Interviewer: What surface does the binder cover on this target, a FlgN family protein from Halorhodospira?

Designer: The binder, an antibody Fv, lies across a helical face rich in glutamate and arginine, with small and hydrophobic residues between the charges. The structures and changes in binding described here are all computed, and none is measured.

Interviewer: The target sequence is: MTPAEHDRSGHPPRQPLDTELAQRLAVRVERCQVRAGELAETLELEARRLIDRELDGFDEILRHKAAQVEALEEAEQQLRRVLTEAGYPAGTAGVRAMLRTAPESLRTAWGELEQLLRTIQARNEANGRLIHRNLDHTRRLLDLATGAHQRTDELTYGTHGGYTTSDRSRRITQA

The starting design is: VH: QVQLQESGPGLVKPSETLSLTCTVSGGFDEEEYVQYTWIRQSPGKGLEWIGHIRIDMPPKYNPSLKSRLTISIDTSKTQFSLKLSSVTAADTAIYYCVRTLGVFSDAIWGQGTMVTVSS VL: DIQMTQSPSSLSASVGDRVTITCQASQDIDNFLNWYQQKPGKAPKLLIYDANKLQTGVPSRFSGSGSGTDFTFTISSLQPEDIATYFCQHYSFSYSAFGGGTKVEIK

Here is the predicted structure of the unmutated complex.
């Protein structure tokens, strides 16, 4: 029978999930957990500062967050590389295939990492909403203080949905 | 502000169980990545990580101590505890409780408590 | 499990000298390494995290370098207040390991 059907699937031959590969994956999962934990803590600090309106040193928090995002992305790429070099498909199919035969400890660590990543995503989205509310509040206070409420639409041209936006002058008319 | 304080007997007899408690003033941080950690320091071994516990998770232990070690957490008292059975003179050390926040860069250390194992 | 080998175990230097301490990990630990200072009767104080990043409030004469298995901590110009024991520490999510420490004294 022809081996071409197997050779042309676009997937390299899968390595068995032996003790060495499981240990390599466990190390990479733990590195992701560390980087995700540090980012999660920074996101919590960010949220607390936004809620309390304590913005001294806030740009340092944002710089630290950006570096932590890069470090987490690097750790995730290294984990993905171990999986793909071992012959698992990219994405959720490869992860499911790996987990079917993984030791209990690796399955547990992987689940914890997934939950932590979901927490980070939810916390980052929530912080985005807090930033947006603070910008709106500040704009309203500025309008009251300066009497700028009835001026031209320069303050109405942009809606800033985050910490920075390069084209703010035209976004108010779209909202 | 979070502060950690160790408490327990300073003297323990050989073969008995060392029992320490850390009180977390300001309350537990219940985030899944926050670790409540025991570290000890002895003249013979320097600093040694003992283990940690996270809220609602099984503890993790240093393999060299695991057979004698129990770490537990009491959220109603905002305390976490260390029990080390069958102690010897090698367990004489300063014991620290530490809250680690996913990494040690933002760790909060207790003041440390001296425990002597002696007849 | 990862073992950290720190050297030297002690050293004496003059004020103003460059001091160098090394740690070697038994396995590749990337940059997951901290450096601590400990003065008698006190808990360890973090100086350097992630191998080369200076903790807030720490003087710039302290620095760290390295990745993988070989790490170096440097005091560029030793000051009298730097008399202490210095430790490296590897950390992971489920485990931590410390070097044996280096006692630094003034001649």
């Amino acid at each position: 029978m022809t081996p071409a059907e197997h050779d042309r699937s676009g997937h390299p031959p899968r390595q068995p999930l032996d003790t060495e590969l499981a240990q390599r994956l466990a190390v990479r999962v733990e590195r992701c957990q560390v980087r995700a934990g540090e980012l999660a803590e920074t996101l919590e600090l960010e949220a607390r500062r936004l809620i309390d309106r304590e913005l001294d040193g806030f740009d340092e928090i944002l710089r630290h967050k950006a570096a932590q995002v890069e470090a987490l992305e690097e750790a995730e790429q290294q984990l993905r590389r171990v999986l793909t070099e071992a012959g698992y498909p990219a994405g959720t199919a490869g992860v499911r295939a790996m987990l079917r035969t993984a030791p209990e400890s690796l399955r547990t660590a992987w689940g914890e990492l997934e939950q932590l990543l979901r927490t980070i995503q939810a916390r980052n989205e929530a912080n985005g909403r807090l930033i947006h509310r603070n910008l709106d509040h500040t704009r309203r206070l500025l309008d009251l203080a300066t009497g700028a409420h009835q001026r031209t639409d320069e303050l109405t041209y942009g809606t800033h949905g985050g910490y920075t936006t390069s084209d703010r002058s035209r976004r108010i008319t779209q909202a | 502000q979070v502060q950690l304080q160790e408490s327990g007997p300073g003297l323990v007899k050989p073969s008995e169980t060392l029992s320490l408690t850390c009180t977390v003033s300001g309350g537990f941080d219940e985030e899944e990545y926050v670790q409540y950690t025991w570290i000890r320091q002895s003249p013979g071994k320097g600093l040694e990580w003992i283990g940690h516990i996270r809220i609602d998770m099984p503890p993790k232990y240093n393999p060299s101590l695991k057979s004698r070690l129990t770490i537990s957490i009491d959220t109603s008292k905002t305390q976490f505890s260390l029990k080390l059975s069958s102690v010897t003179a090698a367990d004489t050390a300063i014991y620290y409780c530490v809250r680690t926040l996913g990494v040690f860069s933002d760790a909060i250390w207790g003041q440390g408590t001296m425990v002597t194992v002696s007849s | 499990d990862i073992q950290m080998t720190q050297s030297p175990s002690s050293l004496s230097a003059s004020v103003g000298d460059r001091v160098t301490i090394t740690c070697q990990a038994s396995q590749d630990i990337d940059n997951f390494l901290n450096w601590y200072q400990q003065k008698p009767g006190k808990a360890p104080k973090l100086l350097i995290y992630d191998a080369n990043k200076l903790q807030t409030g720490v003087p710039s004469r302290f620095s760290g370098s390295g990745s993988g298995t070989d790490f170096t901590f440097t005091i560029s110009s030793l000051q009298p207040e730097d008399i202490a024991t210095y430790f490296c520490q590897h950390y992971s999510f489920s485990y931590s390991a410390f070097g044996g420490g280096t006692k630094v004294e003034i001649k």

Numbering runs sequentially along each chain. Binder residues carry VH or VL, and the rest belong to the target. Each variant is compared with the incumbent, the best design so far. What does VL Asp30Tyr do?

Designer: It is predicted to bind much more weakly. The CDR-L1 aspartate only grazes Arg31 and Gln78, yet with tyrosine the complex cannot be placed reliably. Losing a negative charge near arginine may matter, but such light contacts explain little.

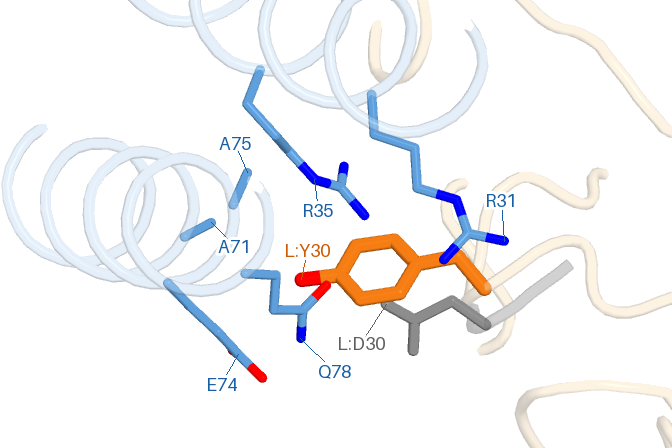
VL Asp30Tyr is laid onto the earlier pose near Arg31, Arg35 and Gln78, with the old side chain gray, the new one orange and target residues blue. These views use one predicted model apiece and draw its polar contacts as dashes; some don't hold up in repeat predictions, and the text doesn't count them.

Interviewer: And VL Phe93His, in CDR-L3?

Designer: Predicted binding is far weaker. The phenylalanine rests against Glu30 and Gln33, while the histidine variant has no dependable pose. A smaller, more polar ring probably covers this stretch of helix less well.

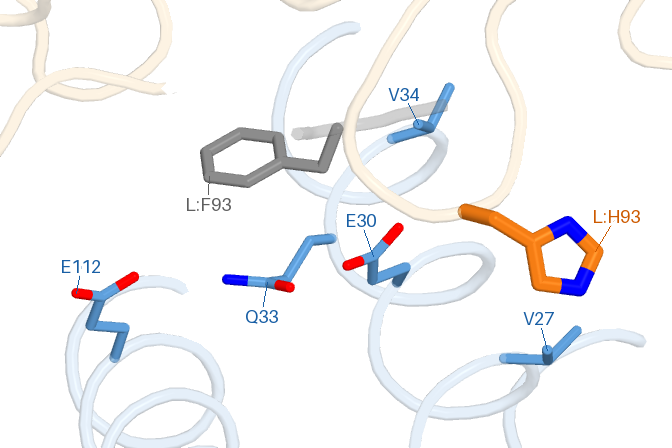
VL Phe93His is overlaid on the earlier pose beside Glu30, Gln33 and Val34.

Interviewer: What about VH Glu32Val with VL Phe93Ile?

Designer: The pair is predicted to bind much more weakly. VH Glu32, in CDR-H1, lies against Leu116, and the VL ring against Glu30 and Gln33. Both become shorter, branched side chains that may not reach as far. No clear binding mode emerges, and either mutation could be responsible.

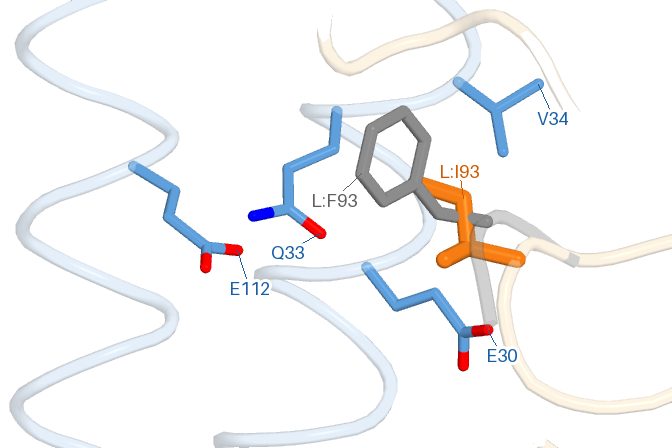
VL Phe93Ile is shown with Glu30, Gln33 and Val34.

Interviewer: How does VL Asp30Gln fare alongside VL Asp50Glu?

Designer: Far weaker binding is expected. VL Asp50, in CDR-L2, forms a salt bridge with Arg35 while sitting near the like charge of Glu38. A longer acid could upset that balance, and glutamine removes the charge near Arg31. The pose is too uncertain to check either idea.

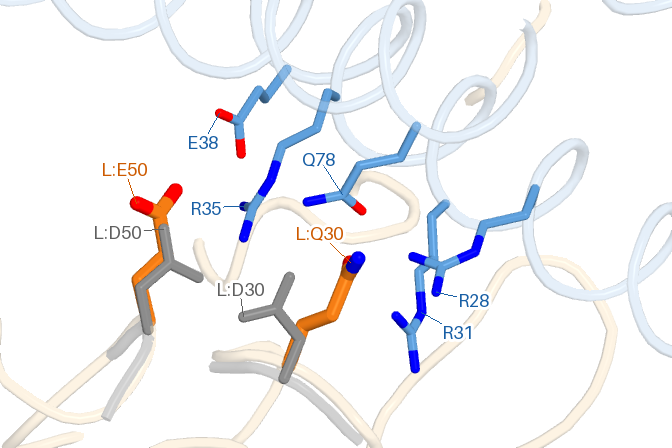
VL Asp30Gln and Asp50Glu are laid onto the earlier pose near Arg31, Arg35 and Glu38.

Interviewer: Take VL Ser92Arg with VL Phe93Tyr.

Designer: This variant is predicted to bind much more weakly. The serine hydrogen-bonds to Glu30, which the phenylalanine also touches, and the variant finds no trustworthy placement. Arginine could in principle pair with Glu30, but it brings bulk and positive charge near Arg31. Its effect cannot be separated from that of the tyrosine's hydroxyl.

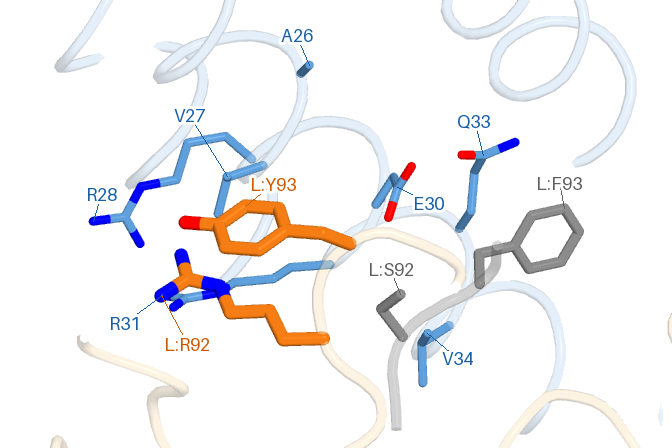
VL Ser92Arg and Phe93Tyr are superimposed on the earlier pose around Glu30, Arg31 and Gln33.

Interviewer: What happens with VH Leu101Tyr and VL Phe93Asn?

Designer: Predicted affinity falls sharply. The CDR-H3 leucine leans on Glu41, where tyrosine may be too bulky, and asparagine gives up the ring against Glu30 and Gln33. Both are plausible causes, and the new contacts are unresolved.

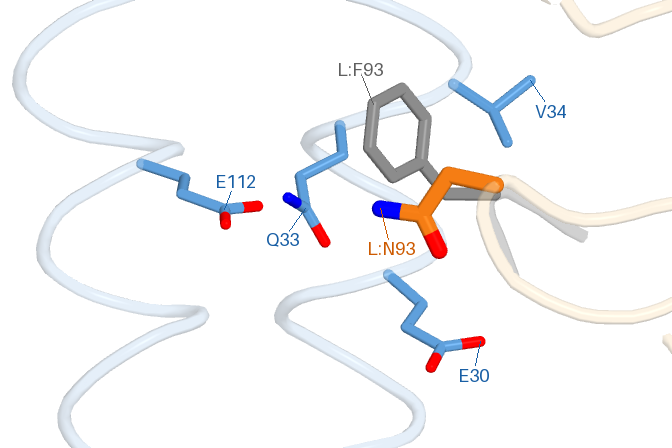
VL Phe93Asn is placed on the earlier pose near Glu30, Gln33 and Val34.

Interviewer: And VH Met57Gly with VL Phe32Leu?

Designer: Together they are predicted to bind far more weakly. The CDR-H2 methionine touches Glu112, and the CDR-L1 phenylalanine spreads over Arg31, Val34 and Arg35. A flat ring suits a valine flanked by long arginine side chains. Both mutations remove packing surface, which may be why the pose becomes doubtful.

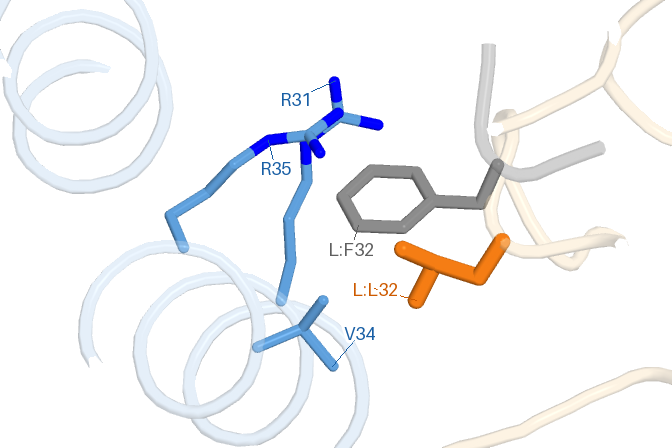
VL Phe32Leu appears with Arg31, Val34 and Arg35.

Interviewer: What does the charge reversal VH Glu31Arg do?

Designer: Predicted binding is about unchanged. The glutamate pairs with Arg123 but sits close to Glu44, whereas the arginine pairs with Glu41. VH Tyr33 also loses its hydrogen bond to Arg123. On this patch of mixed charge the gains and losses seem to cancel, and the starting design remains the incumbent.

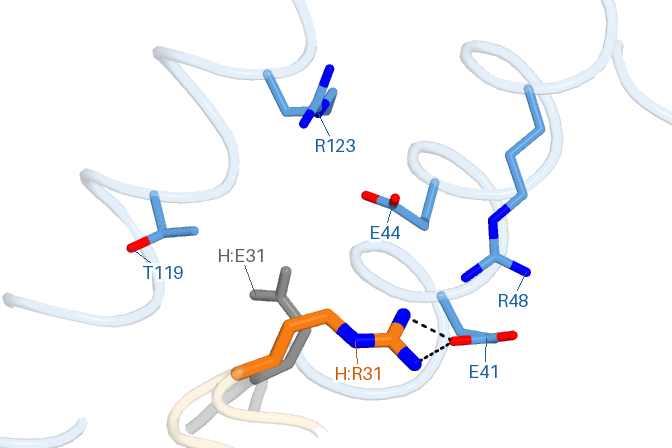
VH Glu31Arg is shown among Glu41, Glu44 and Arg123.

Interviewer: How about VL Asn31Pro?

Designer: It is predicted to bind much more weakly, with no settled pose. The asparagine hydrogen-bonds to Arg35. Proline's side chain cannot do that, and its rigid ring may also bend CDR-L1.

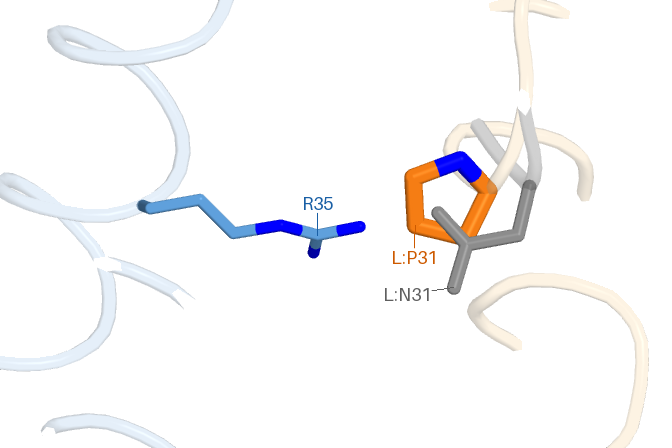
VL Asn31Pro is laid onto the earlier pose next to Arg35.

Interviewer: What comes of VH Glu32Val with VH Gln35Leu?

Designer: The prediction is far weaker binding. VH Glu32 touches Leu116, while VH Gln35 makes no lasting contact with the target, so any effect there may be indirect. The complex is poorly defined, as in the other variant with this valine, but neither isolates it.

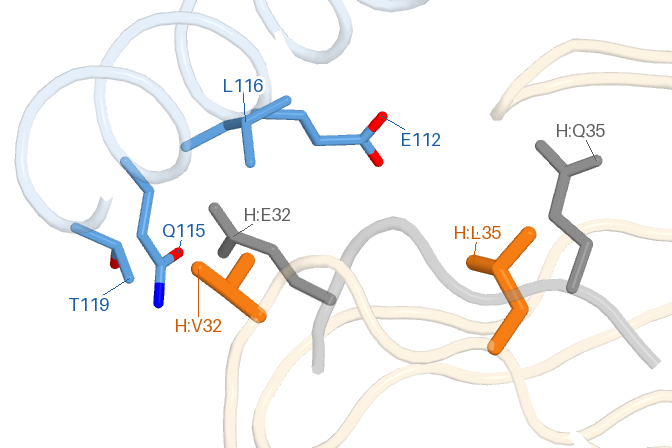
VH Glu32Val and Gln35Leu are shown with Gln115, Leu116 and Thr119.

Interviewer: And VH Leu101Gly with VL Ser92Gly?

Designer: This pair is predicted to bind more tightly and becomes the incumbent. The leucine's packing on Glu41 and the serine's hydrogen bond to Glu30 give way to glancing contacts. Meanwhile, VL Asp30 gains a salt bridge with Arg28, and VL Phe93 gains a backbone hydrogen bond to Glu30. On the debit side, VH Asp106 comes near the like charge of Glu41, and hydrogen bonds from VH Tyr33 to Arg123 and VL Asp28 to Arg31 disappear. The glycines may let the CDR3 loops settle better against the helix, though neither can be credited alone.

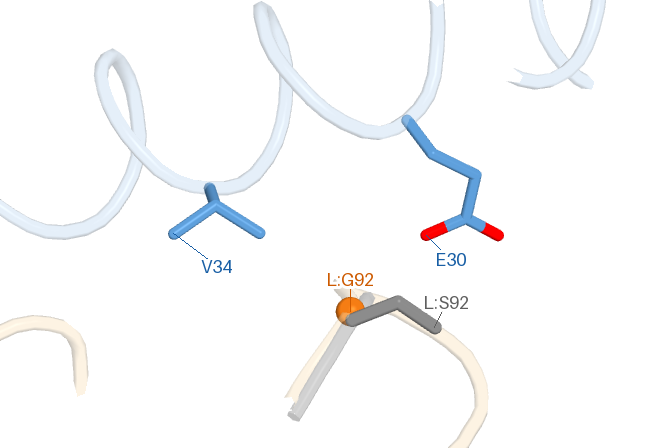
VL Ser92Gly is shown beside Glu30 and Val34.

Interviewer: On that incumbent, what do VH Glu32Lys and VH Val34Thr do?

Designer: They are predicted to bind more weakly. VH Glu32 now touches Gln115 and Leu116 and hydrogen-bonds to Thr119 and the Leu116 backbone, while lysine holds no steady contact. The threonine, unlike the valine, reaches the target and hydrogen-bonds to Glu41. But the pose shifts, and the salt bridges from VH Glu31 to Arg123 and VH Arg54 to Glu112 break. The new bonds apparently fail to cover those losses.

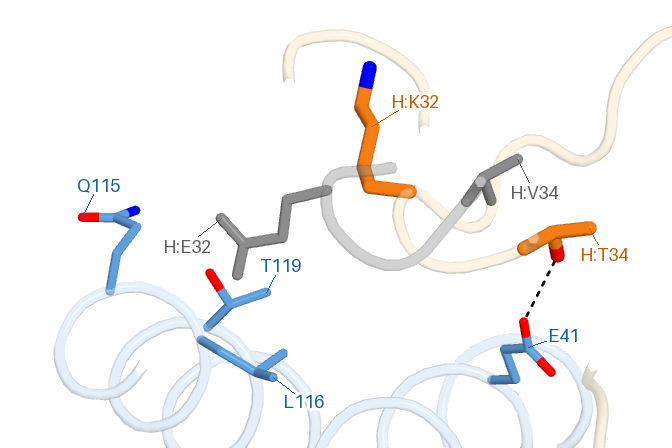
VH Glu32Lys and Val34Thr are shown with Glu41, Gln115, Leu116 and Thr119.

Interviewer: What about VH Tyr33His with VH Gly102Ser?

Designer: Much weaker binding is predicted. The tyrosine covers Gly37, Ala40, Glu41 and Leu116, where the small target residues leave room for a broad ring. Histidine keeps Gly37 and Glu41 and hydrogen-bonds to the latter, but loses Ala40 and Leu116. Serine bonds to Glu41, as the glycine's backbone already does. Although VH Phe104 gains packing on Thr42 and Leu45, the smaller ring or a less flexible CDR-H3 may cost more.

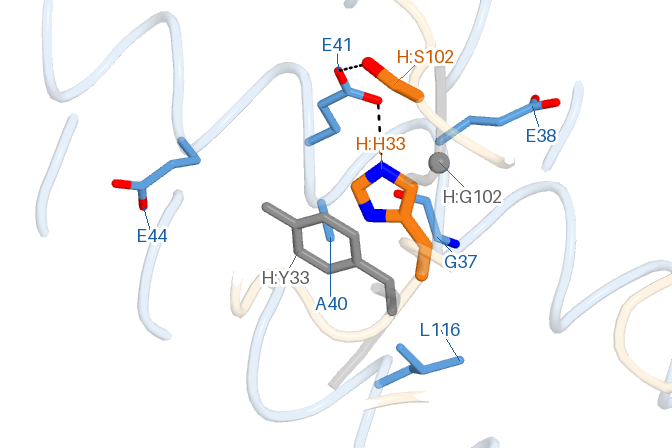
VH Tyr33His and Gly102Ser appear near Gly37, Ala40, Glu41 and Leu116.

Interviewer: And VH Val34Thr by itself?

Designer: It is predicted to bind far more weakly. Neither side chain steadily touches the target here, yet VH Glu32 loses Leu116 and VH Arg54 loses its salt bridge with Glu112. The valine may help support CDR-H1. The contacts do not explain why the drop is larger than when lysine accompanies this mutation.

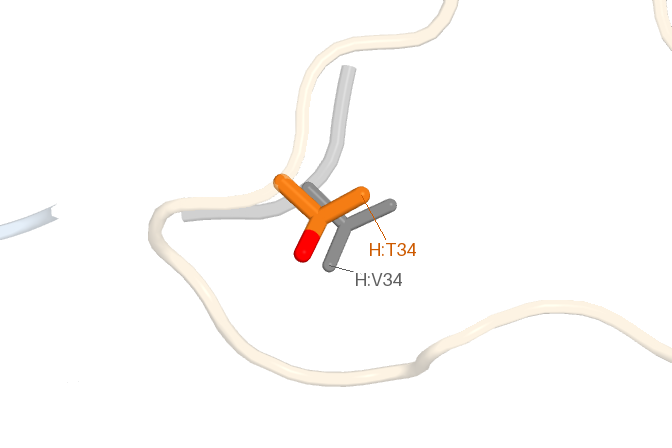
VH Val34Thr is shown with no target residue close enough to draw.

Interviewer: What does VL Phe93Trp do?

Designer: Predicted binding is tighter, making this the new incumbent. Tryptophan keeps the backbone hydrogen bond to Glu30 and the packing on Gln33, Val34 and Leu116, and extends to Gly37. The larger ring plausibly fills the space that glycine leaves open. Elsewhere, VH Glu32 trades Gln115 and Thr119 for a salt bridge with Arg123, and the VH Phe104 backbone bonds to Glu41, while VH Arg54 loses Glu112.

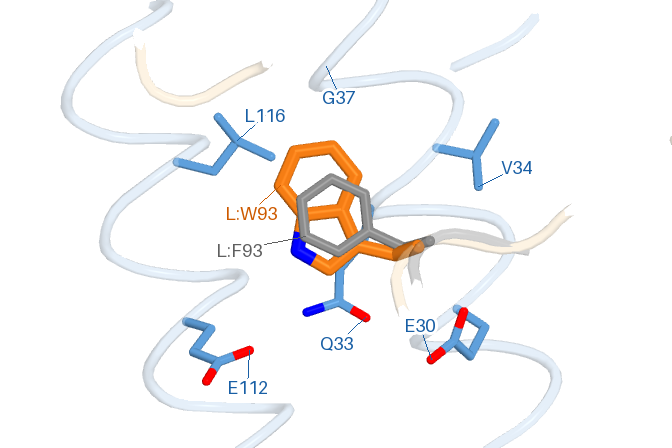
VL Phe93Trp is shown with Gln33, Val34, Gly37 and Leu116.

Interviewer: How does VH Glu32Lys fare with VL Asn31Asp?

Designer: The variant is predicted to bind more weakly. The aspartate turns a hydrogen bond with Arg35 into a salt bridge. However, where VH Glu32 pairs with Arg123 and touches Ala40 and Leu116, lysine puts a like charge near that arginine and bonds to Glu41 through its backbone. VH Glu31 also loses Arg123, although VH Glu30 gains a salt bridge with Arg48. The charge reversal looks the likelier cause, but it is not isolated.

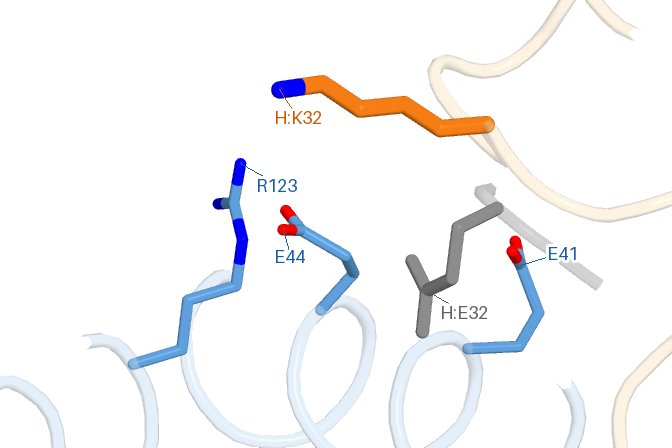
VH Glu32Lys is shown near Glu41, Glu44 and Arg123, with the old binder laid onto the new pose.

Interviewer: Which design is best overall?

Designer: The one carrying VH Leu101Gly, VL Ser92Gly and VL Phe93Trp. It is predicted to bind much more tightly than the start, with a confidently modelled interface.

Its sequence is: VH: QVQLQESGPGLVKPSETLSLTCTVSGGFDEEEYVQYTWIRQSPGKGLEWIGHIRIDMPPKYNPSLKSRLTISIDTSKTQFSLKLSSVTAADTAIYYCVRTGGVFSDAIWGQGTMVTVSS VL: DIQMTQSPSSLSASVGDRVTITCQASQDIDNFLNWYQQKPGKAPKLLIYDANKLQTGVPSRFSGSGSGTDFTFTISSLQPEDIATYFCQHYGWSYSAFGGGTKVEIK

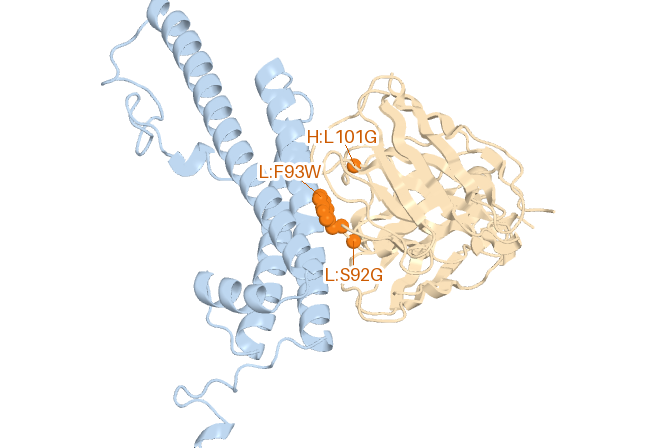
The final complex has the target in pale blue, the binder in pale orange and the side chains that differ from the start as orange spheres.

Interviewer: So what does this target want from a binder?

Designer: The predictions favor broad rings along the helix: tryptophan at VL 93 over Gln33, Val34, Gly37 and Leu116, phenylalanine at VL 32 across Arg31, Val34 and Arg35, and tyrosine at VH 33 over Gly37 and Ala40. They also favor the glycine pair at VH 101 and VL 92. In that setting, CDR-H3 backbone groups bond to Glu41, VH Phe104 reaches Thr42 and Leu45, and the CDR-L3 backbone bonds to Glu30.

Around these, the preferred design matches the target's charges. VL Asp30 meets Arg28 and Arg31, VL Asp50 and Asn31 hold Arg35, VH Glu31 and Glu32 face Arg123, and VH Lys60 pairs with Glu112. VH 31 also tolerates arginine in the starting design.

The predictions argue against histidine at VL 93, tyrosine at VL 30, proline at VL 31 and threonine at VH 34. Less certainly, since these come only in pairs of mutations, they disfavor shrinking the rings at VL 32 and VH 33 or replacing the acid at VH 32.